# A nanobody interface with a PqqA binding protein

## The starting design and its site

The starting design is a 126-residue nanobody directed at a PqqA binding protein from Alphaproteobacteria. All structures and outcomes here are computational predictions, not measurements.

Target sequence: MAGAVVFGEDSVPHLPRGVRLKFDTPRDQWVLLAPERMFVLDEIAHEIIKCCDGEANVAAIVDDLSGRFEAPRDAVAKDVIALLQDFADKGVMDA

Starting nanobody: QVQLVESGGGLVQAGGSLRLSCAVSGRDISDFGVGWFRQAPGKEREFVAGIIMRLGSTYVADSAKGRFTISRDNAKNSVYLQMDSLKPEDTALYYCAAGKIPWLFLLQKAKNFTYWGQGTQVTVSS

Predicted complex (target, then binder):
Amino acid sequence: MAGAVVFGEDSVPHLPRGVRLKFDTPRDQWVLLAPERMFVLDEIAHEIIKCCDGEANVAAIVDDLSGRFEAPRDAVAKDVIALLQDFADKGVMDA
Amino acid sequence: QVQLVESGGGLVQAGGSLRLSCAVSGRDISDFGVGWFRQAPGKEREFVAGIIMRLGSTYVADSAKGRFTISRDNAKNSVYLQMDSLKPEDTALYYCAAGKIPWLFLLQKAKNFTYWGQGTQVTVSS
Repeated sequence: MAGAVVFGEDSVPHLPRGVRLKFDTPRDQWVLLAPERMFVLDEIAHEIIKCCDGEANVAAIVDDLSGRFEAPRDAVAKDVIALLQDFADKGVMDA
Repeated sequence: QVQLVESGGGLVQAGGSLRLSCAVSGRDISDFGVGWFRQAPGKEREFVAGIIMRLGSTYVADSAKGRFTISRDNAKNSVYLQMDSLKPEDTALYYCAAGKIPWLFLLQKAKNFTYWGQGTQVTVSS
């Protein structure tokens, strides 16, 4: 299976080579750019991806976001892991 | 028109089980979030459980954690709430709700949902 990374709380996510965040000024939106692909990010997805710097683990990202959104940690953890796993399966997130 | 129809409610003794169904007609909901809410007389509507249809991610409120399970059947455009170890405190009118909500943690707020069912009554006797 391509993208065999499995994310958990100890995973340390980062963007692979050739993948970067970009603000699409004409459309007033954040995107994740990859070779010949583009993914539009809503505000929450953008906040998650901004934290994927190869230094913070998922637990730290979840703690930060659950505090800022005043949301149940369990739900935020599932959302973060699901996003990271989806992008890893698409080849645009590593750990 | 999008319509949500709940079924499966009824009278059950404490410790018993019920399975609620939410059937959605009018459009495909594969990009929706779906939640179950409940409202007891004189109380505000409260979140019970939610599911993100595309990813299958689920979250259950603390009051129901370990007792209730939410699931989906994409082929039937339906969502289910399995309710085990029922308590009298679970007595309420149970509502299914749906909307284009991609984040599990946003499902806990009733205001985020566009479509609501009419509700199905669950009564748990002691």

Residues are numbered sequentially along each chain, not by an antibody scheme. The binder's CDR3 places Trp103, Leu104, Phe105 and Leu106 against helices bearing the target's Ile44 and Asp79, while binder Gln108 rests on a loop at target Pro72. CDR2 lies alongside, and binder Arg54 and Lys65 form salt bridges with target Asp86 and Asp74, respectively.

Each variant is compared with the parent sequence, the best design so far. Mutations always refer to the binder and are carried forward only where stated.

## The CDR2 backbone and the CDR3 tip

T58L+P102N is expected to hurt binding. In CDR2, Thr58 makes a backbone hydrogen bond to target Lys78, whereas Leu58 only grazes that residue. In CDR3, Pro102 brushes target Asp42, and Asn102 finds no lasting partner. The lost bond or the loss of proline's rigidity could be responsible.

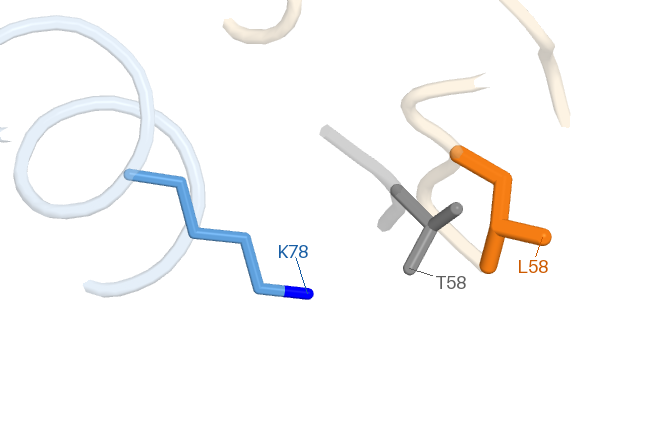
T58L is shown beside target Lys78, with the old side chain in gray, the new one in orange and the target in blue. These views use one predicted model apiece and draw its polar contacts as dashes; the description keeps to bonds found in a majority of the models.

W103Y leaves predicted affinity about the same. Trp103 hydrogen-bonds to target Asp42 and packs against it, Ile44, Ala45, Ile48, Asp79 and Leu83. Tyrosine gives up Ile48 and Leu83 but keeps the Asp42 bond and adds one to the backbone of Ala45. A smaller aromatic ring with a polar group appears to be an even trade.

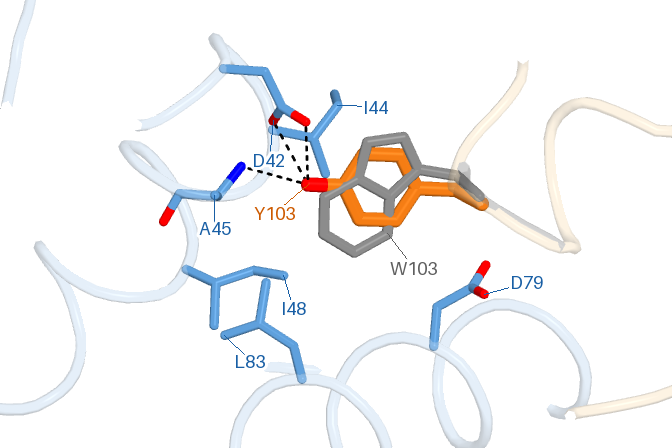
W103Y is shown with target Asp42, Ile44, Ala45, Ile48, Asp79 and Leu83.

With L104Q+F105Y, predicted affinity is far lower. In the parent, both CDR3 residues make backbone hydrogen bonds to target Asp79. Leu104 also leans on target Lys78, and Phe105 fills a patch formed by target Ile44, Phe69, Ala71, Ala75 and Val76. The variant has no reliable pose. Both mutations bring polar groups to nonpolar contacts, a plausible cost, though their effects cannot be separated.

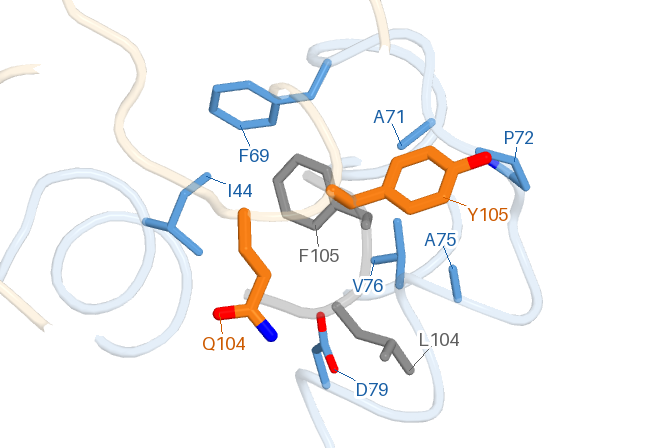
L104Q+F105Y is shown with target Ile44, Phe69, Ala71, Pro72, Ala75, Val76 and Asp79.

W103L+Q108M is expected to hurt greatly, and its placement on the target is uncertain. Leucine cannot reproduce the ring surface of Trp103 or its hydrogen bond to target Asp42. Methionine replaces the glutamine lying on target Pro72, and may also contribute.

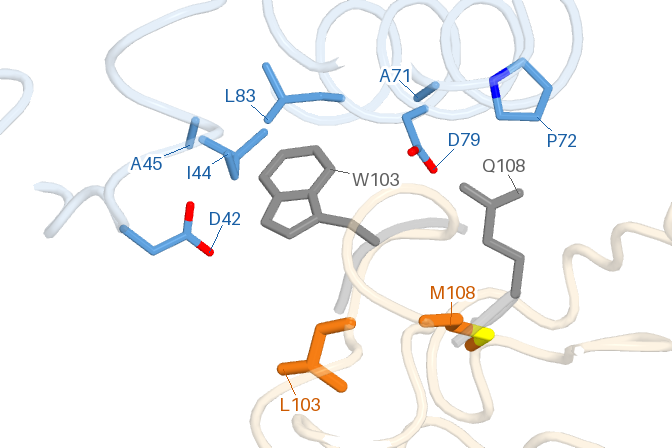
W103L+Q108M is shown with target Asp42, Ile44, Ala45, Ala71, Pro72, Asp79 and Leu83.

L104P alone makes predicted affinity much lower, leaving no dependable model of the complex. Proline lacks the amide hydrogen that Leu104 presumably donates to target Asp79. It also constrains the loop and removes the leucine that lies against target Lys78.

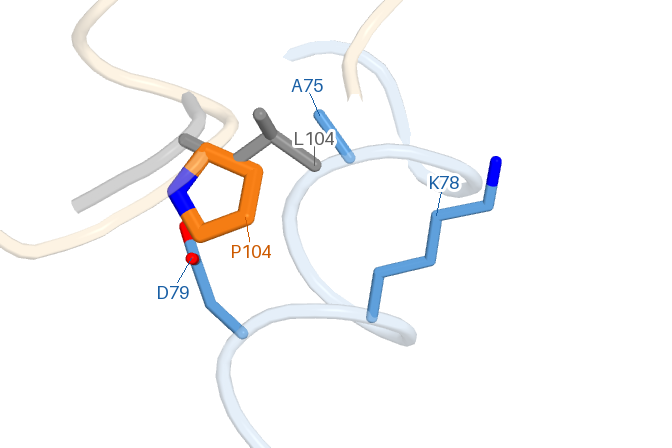
L104P, overlaid on the parent's pose, is shown with target Ala75, Lys78 and Asp79.

## The CDR2 flank and its CDR3 neighbors

S57Y has no appreciable effect on predicted affinity. Ser57 only skims target Ala82, while tyrosine packs against it. Covering this small side chain is apparently not enough by itself.

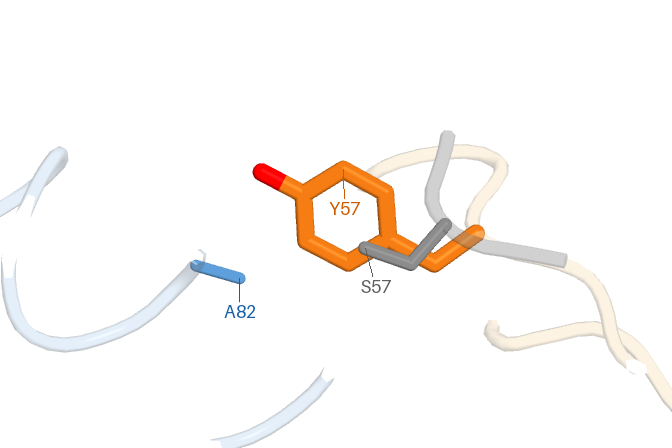
S57Y is shown beside target Ala82.

Predicted affinity is far lower for Y59R+W103V, which yields no trustworthy pose. The Tyr59 ring normally covers target Pro72, Asp74 and Ala75, and arginine replaces it with a flexible, charged chain. Valine removes most of the bulk of Trp103 and its ability to bond to target Asp42. Two aromatic contacts are thus disturbed at once.

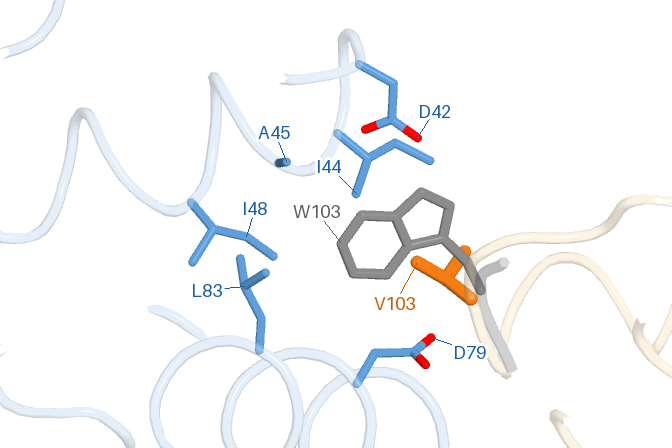
W103V from this variant, overlaid on the parent's pose, is shown with target Asp42, Ile44, Ala45, Ile48, Asp79 and Leu83.

Y59L+L106F is also expected to hurt considerably. Leu59 keeps target Ala75 but loses Pro72 and Asp74. Phe106 touches target Ile44 just as leucine does, while the neighboring binder Phe105 loses target Ala75. The reduced coverage at position 59 is a likely cause, although the larger ring at 106 could disturb CDR3.

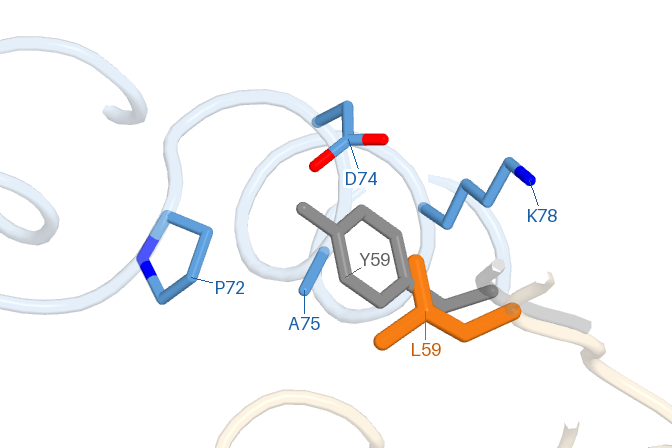
Y59L is shown with target Pro72, Asp74, Ala75 and Lys78.

## CDR3 between the helices

F105M is expected to help, and it enters the parent sequence. Methionine retains the packing on target Ile44, Phe69 and Val76 and the backbone bond to Asp79. It gives up Ala71 and Ala75 but now packs against Asp79 as well. A nonaromatic hydrophobic chain may fit this space more comfortably than a flat, rigid ring.

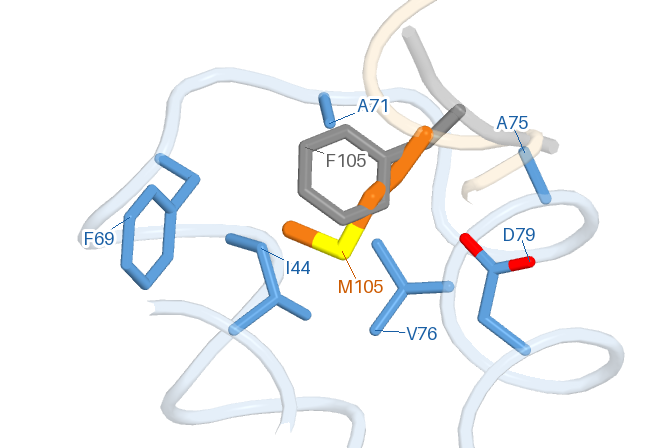
F105M is shown with target Ile44, Phe69, Ala71, Ala75, Val76 and Asp79.

W103V, this time alone, gives lower predicted affinity. Valine still touches target Ile44 and Asp79, but loses the Asp42 hydrogen bond and the packing on Asp42, Ala45, Ile48 and Leu83. Since tyrosine is tolerated without the last two, the missing ring and polar bond are the likelier explanation.

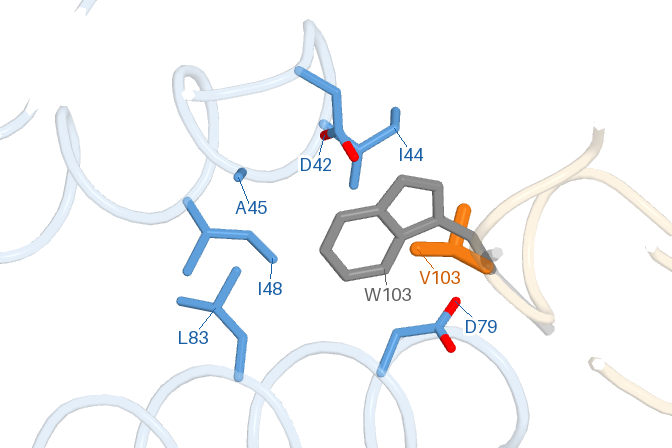
W103V is shown with target Asp42, Ile44, Ala45, Ile48, Asp79 and Leu83.

For W103H+L104W, predicted affinity is much lower and the pose is unresolved. Histidine is shorter than tryptophan or tyrosine and may not span the site beside target Asp42. Tryptophan at 104 could crowd target Ala75 and Lys78, where leucine sits in the parent. Either mutation might account for the result.

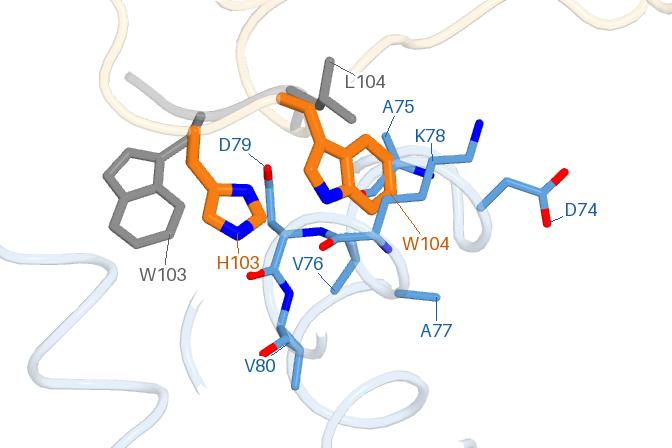
W103H+L104W, overlaid on the parent's pose, is shown with target residues Asp74 through Val80.

M105L is expected to be neutral. Leucine keeps methionine's contacts with target Ile44, Phe69, Val76 and Asp79, including the backbone bond, and adds Ala71. This suggests that the patch suits aliphatic side chains without requiring sulfur. Met105 stays in the parent.

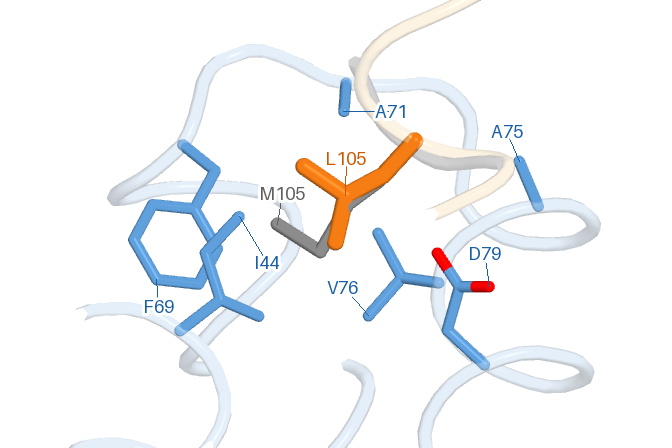
M105L is shown with target Ile44, Phe69, Ala71, Ala75, Val76 and Asp79.

## The rim and center of the interface

With S57L+Q108V, predicted affinity is higher, and both mutations are carried forward. Ser57 has no stable contact in the parent, whereas leucine packs on target Lys78 and Ala82. Valine keeps glutamine's contact with target Pro72 but presents a wholly nonpolar side chain to its ring. The gain could come from either site or both. Tyrosine at 57 reaches only Ala82, so the extra contact with Lys78 may matter.

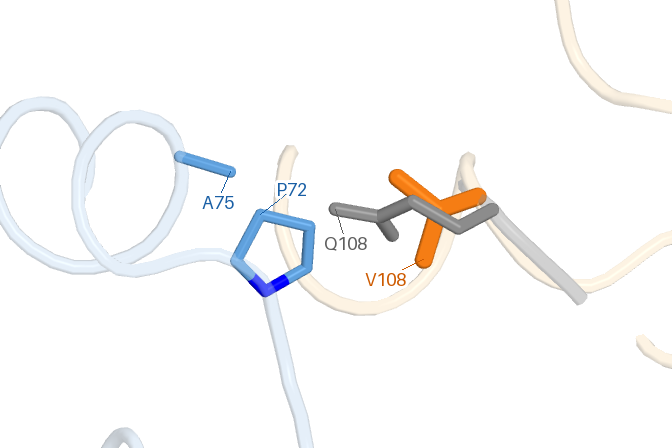
Q108V is shown with target Pro72 and Ala75.

L106M leaves predicted affinity essentially unchanged. Both residues pack against target Ile44, which seems to accept either of these similarly sized hydrophobic partners. The parent keeps Leu106.

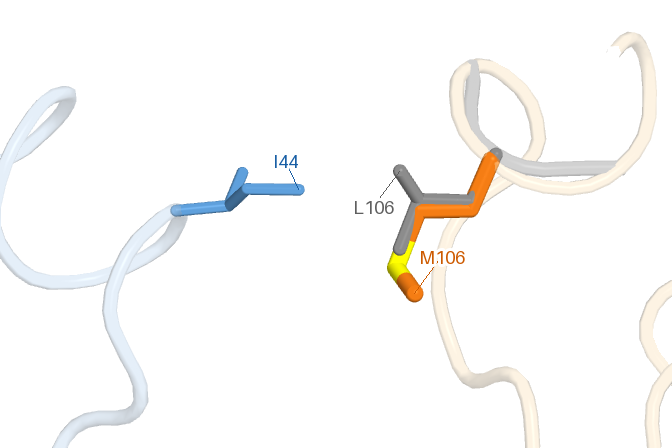
L106M is shown beside target Ile44.

L106E+V108P is expected to hurt severely, and no convincing pose emerges. Glutamate puts a negative charge where leucine meets target Ile44, on an already acidic surface. Proline replaces the valine against target Pro72 and may distort CDR3. Neither mutation is examined alone.

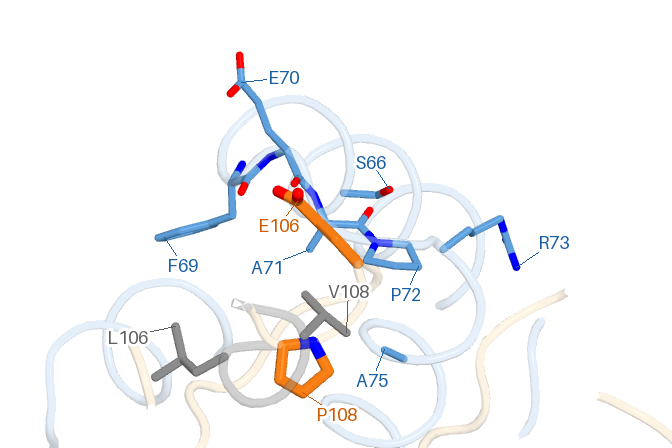
L106E+V108P, overlaid on the parent's pose, is shown with target Ser66, Phe69, Glu70, Ala71, Pro72, Arg73 and Ala75.

W103Y+M105I makes little difference to predicted affinity. Tyr103 keeps the hydrogen bond to target Asp42 and the packing on Asp42, Ile44 and Asp79, while losing that on Ala45, Ile48 and Leu83. Ile105 preserves methionine's contacts and adds target Ala71. The result agrees with the earlier tolerance of tyrosine at 103 and leucine at 105, and the parent is retained.

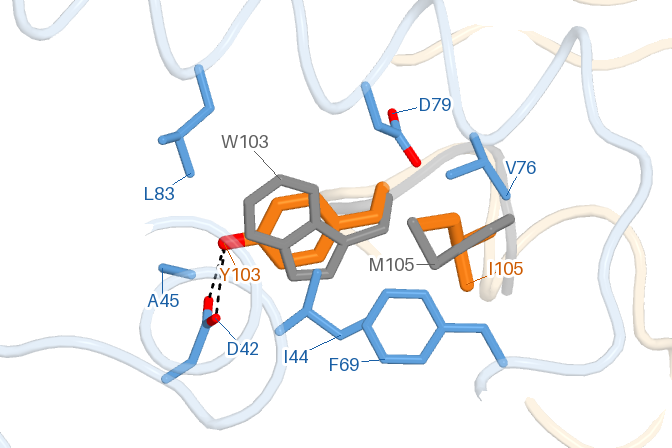
W103Y+M105I is shown with target Asp42, Ile44, Ala45, Phe69, Val76, Asp79 and Leu83.

## The resulting complex

The best design is S57L+F105M+Q108V, with much higher predicted affinity than the start and a confidently modelled interface.

Final nanobody: QVQLVESGGGLVQAGGSLRLSCAVSGRDISDFGVGWFRQAPGKEREFVAGIIMRLGLTYVADSAKGRFTISRDNAKNSVYLQMDSLKPEDTALYYCAAGKIPWLMLLVKAKNFTYWGQGTQVTVSS

Binder Leu104 now packs on target Ala75, Lys78 and Asp79, and binder Lys109 hydrogen-bonds to the backbone of target Phe69. The salt bridge from binder Lys65 to target Asp74 persists, while that from binder Arg54 is no longer seen.

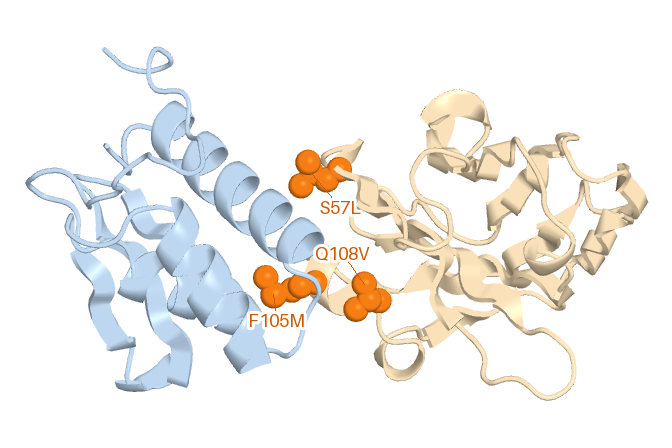
The whole final complex is shown with the target in pale blue, the binder in pale orange and the side chains that differ from the start as orange spheres.

## What the target wants from a binder

The predictions favor an interface centered on binder residues 103 to 106. Position 103 suits a large aromatic that can hydrogen-bond to target Asp42, either tryptophan or tyrosine. Leucine is best kept at 104, along with the backbone bonds from 104 and 105 to target Asp79. At 105, methionine is preferred to phenylalanine against target Ile44, Phe69 and Val76, and leucine or isoleucine appears to serve about as well. Position 106 accepts leucine or methionine.

At the rim, the predictions favor Leu57 and Val108 as a pair, with Tyr59 and the Thr58 backbone bond left in place. They argue most directly against valine at 103 and proline at 104. On the weaker evidence of paired mutations, they also discourage leucine or histidine at 103, replacing Tyr59, adding bulk at 104 or 106, placing polar or charged groups at 104 to 106, and proline at 108.